# Reshaping an antibody interface against an Mrr-like domain

The starting design is an antibody Fv, a heavy and a light variable domain totalling 220 residues, and it has no reliably predicted way of sitting on its target. That target is a restriction system protein Mrr-like N-terminal domain-containing protein from Pseudomonadota, possibly just one domain of it.

Target sequence: MSVTRSDLTPWILTALNDLGGEAKIVTIAKHIWDKHENDLRSAGDLFYTWQYDMRWAAMKLRQSGKLAASDDTERGRWAIKK

Starting design: VH: DVQLQESGPSLVKPSQTLSLTCSVTGDSITYNMWSWIRKFPGNRLEYMGYVDFYGVTSYNPSLKSRISITRDTSKNQYYLDLNSVTTEDTATYYCANLDYAYWGQGTLVTVSA VL: DIVLTQSPATLSVTPGNSVSLSCRASQSVDDYLHWYQQKSHESPRLLIKFASTRASGIPSRFSGSGSGTDFTLSINSVETEDFGMYFCQQTDNPYVTFGGGTKLEIK

The predicted pose of the binder on its target:
Amino acid sequence: MSVTRSDLTPWILTALNDLGGEAKIVTIAKHIWDKHENDLRSAGDLFYTWQYDMRWAAMKLRQSGKLAASDDTERGRWAIKK
Amino acid sequence: DVQLQESGPSLVKPSQTLSLTCSVTGDSITYNMWSWIRKFPGNRLEYMGYVDFYGVTSYNPSLKSRISITRDTSKNQYYLDLNSVTTEDTATYYCANLDYAYWGQGTLVTVSA
Amino acid sequence: DIVLTQSPATLSVTPGNSVSLSCRASQSVDDYLHWYQQKSHESPRLLIKFASTRASGIPSRFSGSGSGTDFTLSINSVETEDFGMYFCQQTDNPYVTFGGGTKLEIK
């Protein structure tokens, strides 16, 4: 049961929900690590790339309307779109 | 608004280290991932590497023995060092953020004896 | 490394006509394929992200299509301001690569 890049998408949304709907990117990353460290350590290349992949996952979430547009939040913060 | 500006020498001798600075204004560099890209004569673009928001780097494997990307969060700058340059490293060097929405103006570095 | 092959290398066109530029990846990059324009003495400008989404401020005459390995940038009714270099870029992994470029020039 391997974890892949596509798992970052629901993990970002879960992290934001747990953090009150909006948070700094570094806070989201720490939340994901705290919850999924073992998954990431066993995920092969994703262990080394997940922070890179996390940024691309967020851009796709904005494209699909699940995250607020970058100009609707302060820089360095992601937020769930209402 | 976020702006990036490359600075450094325009001429470097073979075998020396090419050192460039990217100065970022309008946001803290701790909130993004920051890249170096170069454009060779003949219009070929090459991705060189990035530094993430924790200061961890990832490099193009073709450069990994010669490249170093670092940052200074107190100055809001990040840096490129490319060791042991040859004339093949002559290029225009750009800094850019992860999603490439912000690019510097580019700086031409010529490697020549 | 993922190799991106752009064709043609040079495309001559009369303003008002439409063109298509090709980018082929050596392996699937899903939709992590982006298109840039670079005019002389300027920094690259993002046109299309994720194969088909126009970047903010990009005119509707630019469009992108494709997924996996074969991608196309289309420019309907080319304007004189569109001449310059066009690059594709993949970001499917941290070892980002660019295509060799297509030069769009006036015929």

All structures and binding effects here are computed, and confirming them would take experiments. Numbering runs sequentially along each chain, without an antibody numbering scheme. Antibody residues are marked heavy-chain or light-chain, and all others belong to the target.

## 1. Heavy-chain N32D and D52S

These substitutions add an acid to the binding loop CDR-H1 and remove one from CDR-H2. Without a settled starting pose, neither original residue has assignable contacts.

The modelled interaction gets stronger, making this the running best. Heavy-chain Asp32 forms a salt bridge with target Arg55, while heavy-chain Ser52 has no consistent partner. The charge pair plausibly anchors the antibody, although either substitution could contribute.

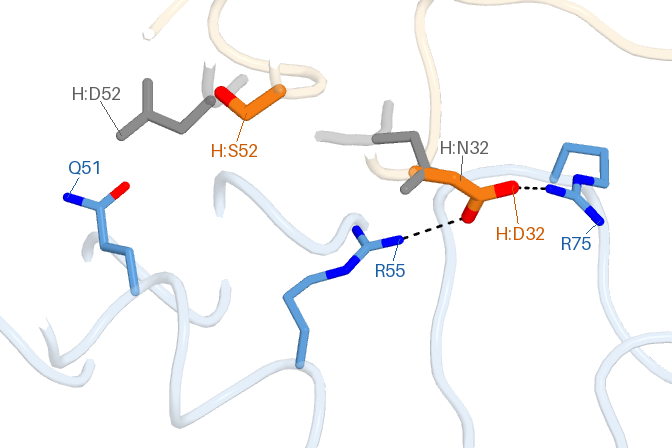
Heavy-chain N32D and D52S, with old side chains in gray, new ones in orange, and target Gln51, Arg55 and Arg75 in blue. The close-ups each come from a single predicted structure, whose polar contacts are dashed; the description keeps to bonds found in a majority of the models.

## 2. Heavy-chain Y31L

Leucine replaces heavy-chain Tyr31, a CDR-H1 residue resting against target Arg75 and Gly76.

This design is predicted to bind more weakly and is dropped. Its pose becomes uncertain. Leucine offers neither a ring nor a polar group, which may suit this positively charged neighborhood poorly.

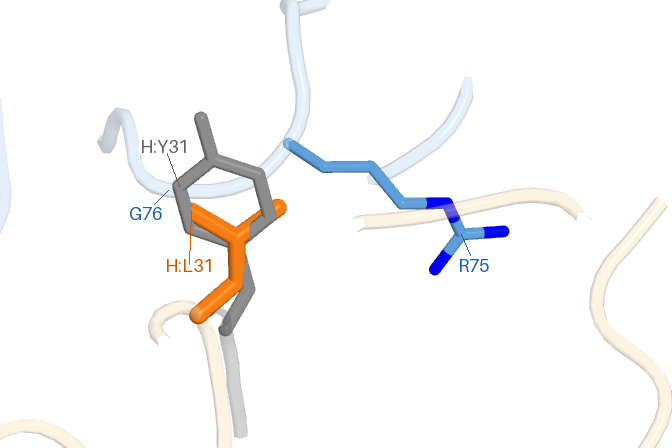
Heavy-chain Y31L beside target Arg75 and Gly76.

## 3. Light-chain V96A

In CDR-L3, light-chain Val96 only grazes target Tyr52. This substitution trims it to alanine.

Predicted binding is essentially unchanged, and the running best keeps valine. Alanine makes no lasting contact, suggesting that the original touch contributes little.

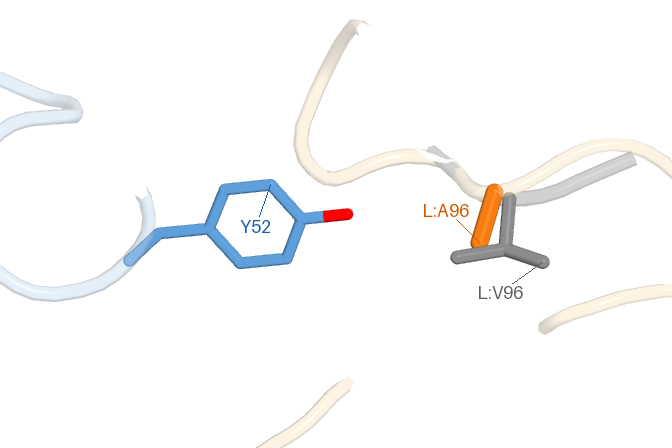
Light-chain V96A near target Tyr52.

## 4. Heavy-chain D32W and F53Q

Tryptophan replaces heavy-chain Asp32, the salt-bridge partner of target Arg55. Glutamine replaces heavy-chain Phe53 in CDR-H2, which lies against target Ile25 and Arg55.

The modelled interaction gets much weaker, and both substitutions are discarded. No dependable pose remains. Losing a charge pair, adding bulk and removing a packing ring are all possible causes that this design cannot separate.

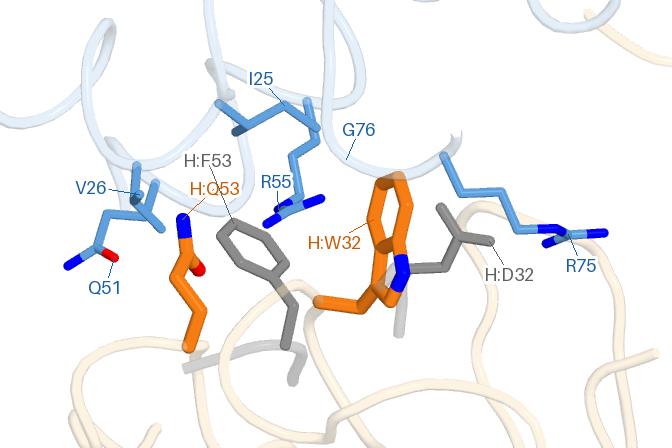
Heavy-chain D32W and F53Q among target Ile25, Val26, Gln51, Arg55 and Arg75.

## 5. Heavy-chain D99G

Heavy-chain Asp99, in CDR-H3, also forms a salt bridge with target Arg55. Glycine removes its side chain altogether.

The design is predicted to bind about as tightly as the running best, which retains aspartate. Glycine just brushes target Trp56 and Met59, while heavy-chain Leu98 now leans on Arg55. That packing, with heavy-chain Asp32 still available, may cushion the loss.

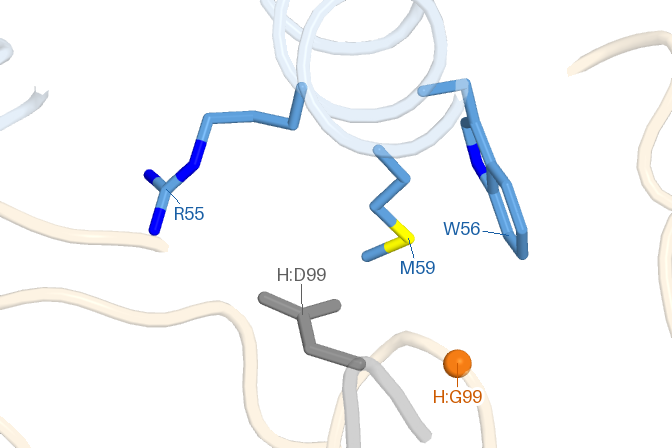
Heavy-chain D99G with target Arg55, Trp56 and Met59.

## 6. Light-chain Y32F

Light-chain Tyr32 in CDR-L1 contacts target Arg5, Trp56 and Lys60. Phenylalanine keeps its ring without the hydroxyl.

The substitution is predicted to strengthen binding and joins the running best. The ring now sits against target Trp56, Met59 and Lys60. Light-chain Asp30 switches its salt bridge from Arg5 to Lys60, light-chain Asp31 hydrogen-bonds to Gln63, and heavy-chain Tyr54 to the Val26 backbone. Light-chain Phe50, meanwhile, loses touch with Trp56 and Lys60. A less polar ring probably settles more easily on the hydrophobic patch, shifting the surrounding interface.

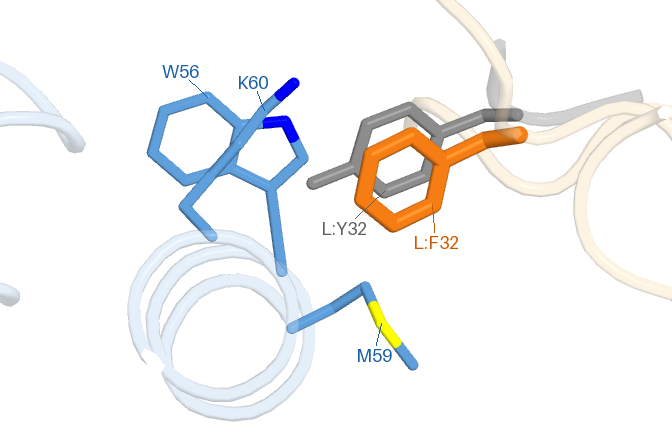
Light-chain Y32F against target Trp56, Met59 and Lys60, with the old antibody overlaid on the new pose.

## 7. Heavy-chain F53E

Glutamate takes the place of heavy-chain Phe53, which now touches target Ile25, Val26, Ala29 and Gln51.

This design is predicted to bind far more weakly, so phenylalanine stays. The antibody no longer has a well-defined placement. In this version of the interface, a charged side chain apparently cannot make up for the ring's largely hydrophobic packing.

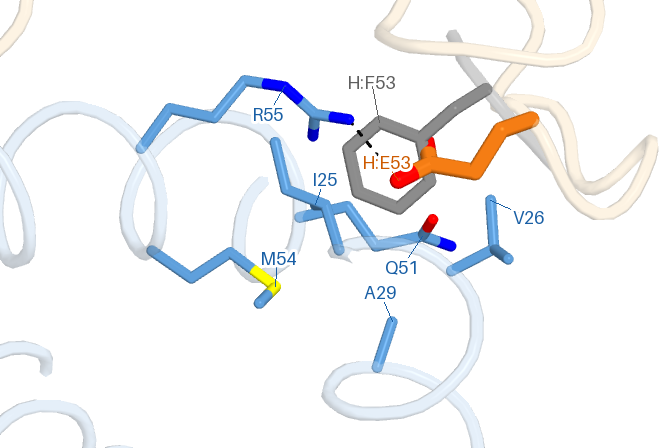
Heavy-chain F53E near target Ile25, Val26, Ala29, Gln51 and Arg55.

## 8. Heavy-chain M33I and Y54L

Heavy-chain Met33 in CDR-H1, which contacts target Gln51 and Tyr52, becomes isoleucine. Leucine replaces heavy-chain Tyr54 in CDR-H2, which lies across target Val26, Ala29, Lys30 and Gln51 and hydrogen-bonds to the backbones of Val26 and Lys30.

The modelled interaction holds roughly level, leaving the running best as it is. Isoleucine meets target Arg55, while leucine fits against Ala29, Lys30, Trp50 and Gln51. The backbones of heavy-chain Phe53 and Leu54 both hydrogen-bond to Gln51, so the gains may simply offset the losses.

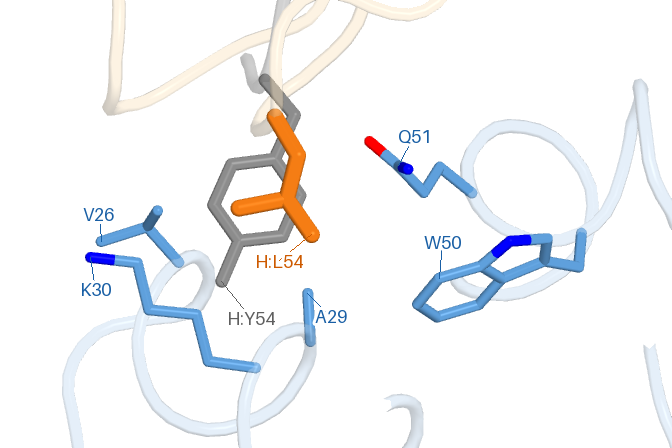
Heavy-chain Y54L among target Val26, Ala29, Lys30, Trp50 and Gln51.

## 9. Light-chain F50I

This design puts isoleucine in place of light-chain Phe50, a CDR-L2 residue resting on target Met59.

The substitution is predicted to weaken binding and is not kept. Isoleucine still reaches Met59, but light-chain Asp31 loses its hydrogen bond to Gln63, and heavy-chain Tyr54 its packing against Val26. The flat ring may help hold the antibody at an angle that supports those contacts.

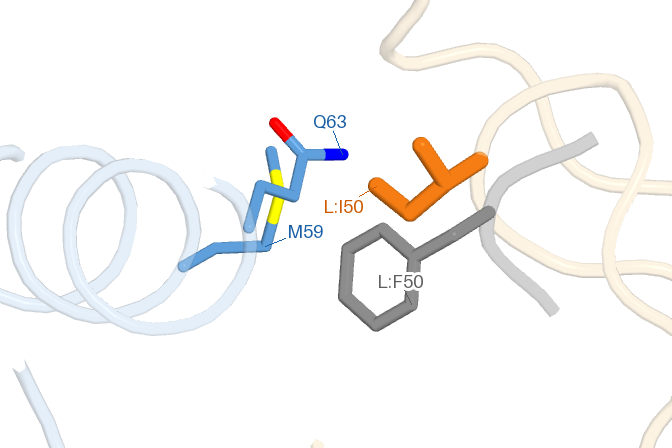
Light-chain F50I beside target Met59 and Gln63.

## 10. Heavy-chain Y31E and Y54L

Heavy-chain Tyr31, currently against target Lys24 and Gly76, becomes glutamate. Leucine again replaces heavy-chain Tyr54, with its contacts to target Val26, Ala29, Lys30 and Gln51.

Predicted to bind more tightly, this design becomes the running best. Glutamate forms a salt bridge with target Lys24, and leucine nestles against Lys30, Trp50 and Gln51. The backbone hydrogen bonds to Gln51 reappear, although heavy-chain Phe53 stops packing there and heavy-chain Asp27 stops packing against Arg75. Since Y54L is also part of the neutral pair in design 8, the salt bridge is a tempting explanation, but neither substitution is tested alone.

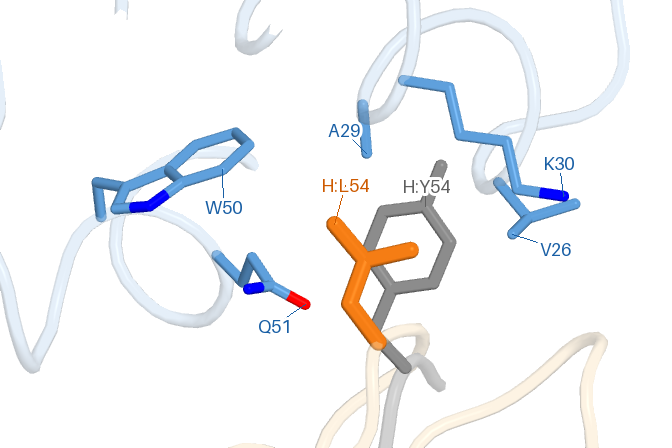
Heavy-chain Y54L with target Val26, Ala29, Lys30, Trp50 and Gln51.

## 11. Light-chain P94A

Light-chain Pro94 in CDR-L3 sits against target Thr49 and Tyr52. Here it becomes alanine.

There is little change in predicted binding, and proline stays. Alanine keeps both contacts, while heavy-chain Tyr50 and Val56 pick up contacts with target Tyr48. Proline's rigidity seems dispensable when the replacement is small.

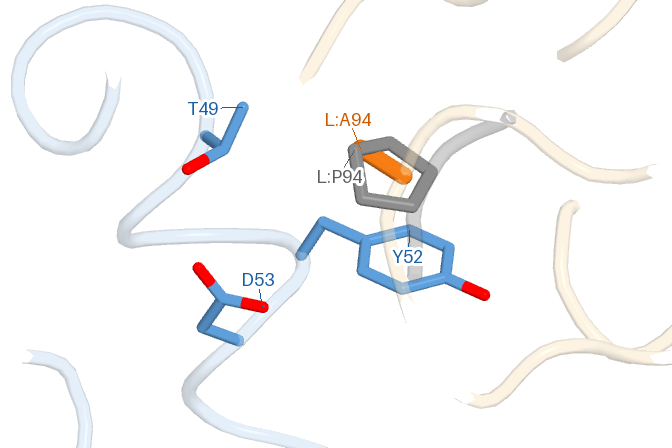
Light-chain P94A near target Thr49, Tyr52 and Asp53.

## 12. Heavy-chain V56I and S58Y

Two CDR-H2 side chains grow, to isoleucine and tyrosine. Heavy-chain Val56 only skims target Tyr48 and Gln51, and heavy-chain Ser58 has no regular contact.

The modelled interaction gets stronger, and both substitutions enter the running best. Isoleucine presses against target Tyr48 and tyrosine against Thr49. Heavy-chain Tyr50 gains a hydrogen bond to the Tyr48 backbone, and heavy-chain Phe53 regains its packing with Gln51. The larger side chains probably close gaps, though their separate shares are unknown.

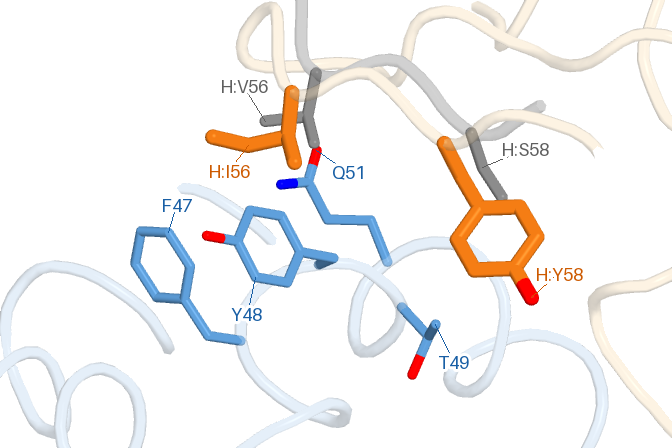
Heavy-chain V56I and S58Y facing target Phe47, Tyr48, Thr49 and Gln51.

## 13. Light-chain F32R

Arginine replaces light-chain Phe32, whose ring lies on target Trp56 and Met59.

This is predicted to weaken binding sharply, and the running best stands. Arginine contacts Trp56 and forms a salt bridge with target Asp53, but it leaves Met59 and presses against positively charged Arg5. Light-chain Pro94 also loses Tyr52. Repulsion and lost hydrophobic packing likely outweigh the new charge pair.

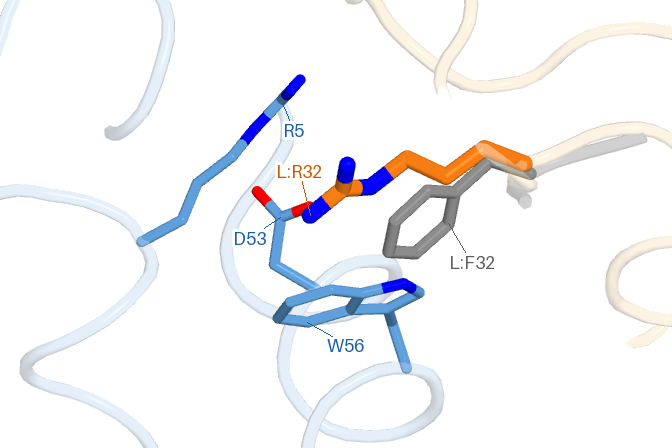
Light-chain F32R with target Arg5, Asp53 and Trp56, the old antibody superimposed on the new pose.

## 14. Heavy-chain E31S and light-chain P94L

Serine replaces heavy-chain Glu31, the partner of target Lys24. Leucine replaces light-chain Pro94, which touches target Thr49 and Tyr52.

The design is predicted to bind more weakly and is set aside. Serine makes only glancing contact with target Arg75 and Gly76, and leucine retains just Thr49. The Lys24 salt bridge disappears, as does the one between heavy-chain Asp32 and Arg55, although light-chain Thr91 gains a backbone hydrogen bond to Arg55. Lost charge pairing, leucine's bulk or both may be responsible.

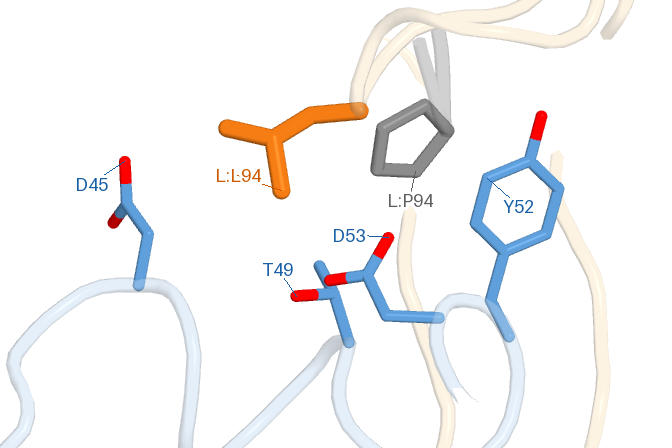
Light-chain P94L among target Asp45, Thr49, Tyr52 and Asp53.

## 15. Heavy-chain I56Y

Heavy-chain Ile56, seated against target Tyr48, becomes tyrosine.

The modelled interaction gets weaker, so isoleucine remains. Tyrosine gives up Tyr48 and scarcely reaches Gln51. Heavy-chain Tyr50 loses its hydrogen bond to Tyr48, and heavy-chain Phe53 its packing with Gln51. The site seems to accommodate a branched aliphatic side chain better than a large ring.

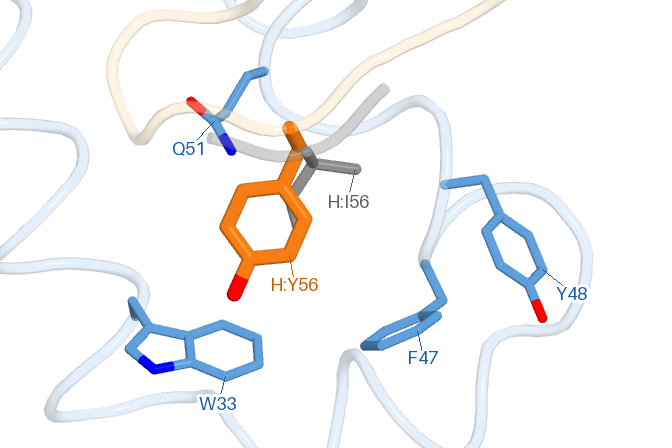
Heavy-chain I56Y near target Trp33, Phe47, Tyr48 and Gln51.

## 16. Light-chain T91N and P94I

In CDR-L3, asparagine replaces light-chain Thr91, which makes a backbone hydrogen bond to target Tyr52. Isoleucine replaces light-chain Pro94 against target Thr49 and Tyr52.

Together they are predicted to weaken binding, and neither is carried forward. Both positions keep their contacts, so the local picture does not explain the result. Farther off, heavy-chain Tyr58 loses Thr49 and heavy-chain Leu98 loses Tyr52, perhaps because the altered loop nudges its neighbors.

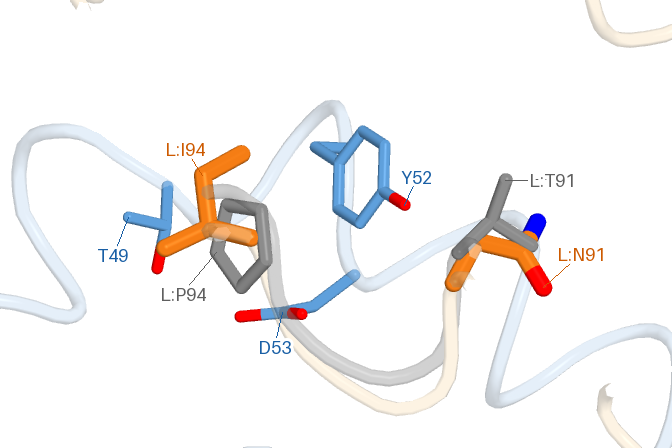
Light-chain T91N and P94I beside target Thr49, Tyr52 and Asp53.

## 17. Heavy-chain F53E

Glutamate replaces heavy-chain Phe53, which at this point contacts target Ile25, Val26 and Gln51 and makes a backbone hydrogen bond to Gln51.

The design is predicted to bind more tightly and becomes the running best. Glutamate keeps the Val26 contact and forms a salt bridge with target Arg55. Heavy-chain Gly26 gains a backbone hydrogen bond to Arg75, while heavy-chain Leu98 loses Tyr52.

In design 7, the same substitution makes the modelled interaction much weaker. The heavy chain has since acquired Y31E, Y54L, V56I and S58Y, which may secure the pose well enough to spare the ring and let glutamate reach Arg55. A substitution's effect depends on the sequence around it.

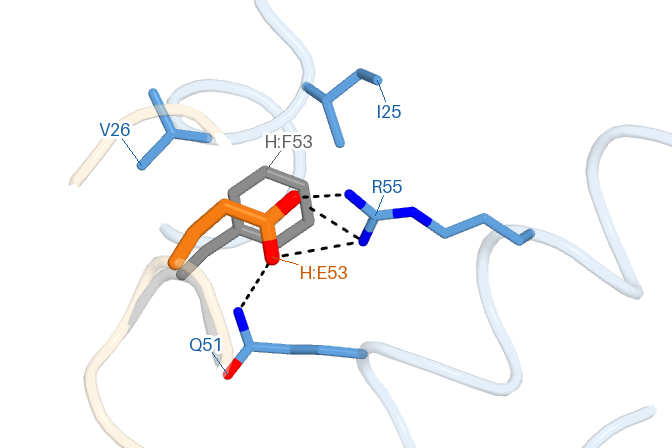
Heavy-chain F53E with target Ile25, Val26, Gln51 and Arg55.

## The resulting antibody

Design 17 is the overall best, carrying heavy-chain Y31E, N32D, D52S, F53E, Y54L, V56I and S58Y, plus light-chain Y32F. It is predicted to bind far more tightly than the starting design, through a confidently modelled interface.

Final design: VH: DVQLQESGPSLVKPSQTLSLTCSVTGDSITEDMWSWIRKFPGNRLEYMGYVSELGITYYNPSLKSRISITRDTSKNQYYLDLNSVTTEDTATYYCANLDYAYWGQGTLVTVSA VL: DIVLTQSPATLSVTPGNSVSLSCRASQSVDDFLHWYQQKSHESPRLLIKFASTRASGIPSRFSGSGSGTDFTLSINSVETEDFGMYFCQQTDNPYVTFGGGTKLEIK

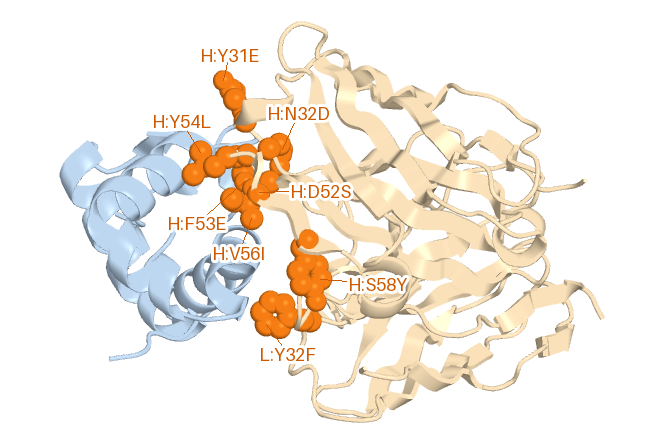
The whole final complex, with the target pale blue, the antibody pale orange, and side chains that differ from the start as orange spheres.

## What this target wants from a binder

The predictions favor acids facing the target's basic residues. Heavy-chain Asp32, Glu53 and Asp99 converge on target Arg55, although the last appears dispensable in an earlier design. Heavy-chain Glu31 and Asp27 pair with target Lys24 and Arg75, and light-chain Asp30 and Asp92 with target Lys60 and Arg5.

They also favor well-fitted packing. Phenylalanines at light-chain positions 32 and 50 suit the patch around target Trp56 and Met59. Aliphatic side chains at heavy-chain positions 54 and 56, with tyrosine at 58, cover the target from Tyr48 to Gln51. A compact proline or alanine at light-chain position 94 fits against target Thr49 and Tyr52.

The predictions argue against arginine at light-chain position 32, isoleucine at light-chain 50, leucine at heavy-chain 31 and tyrosine at heavy-chain 56. Bulk at heavy-chain 32 or light-chain 94 is also suspect, though tested only in pairs. At heavy-chain 53, they favor trading the ring for an acid only once the neighboring heavy-chain substitutions are in place.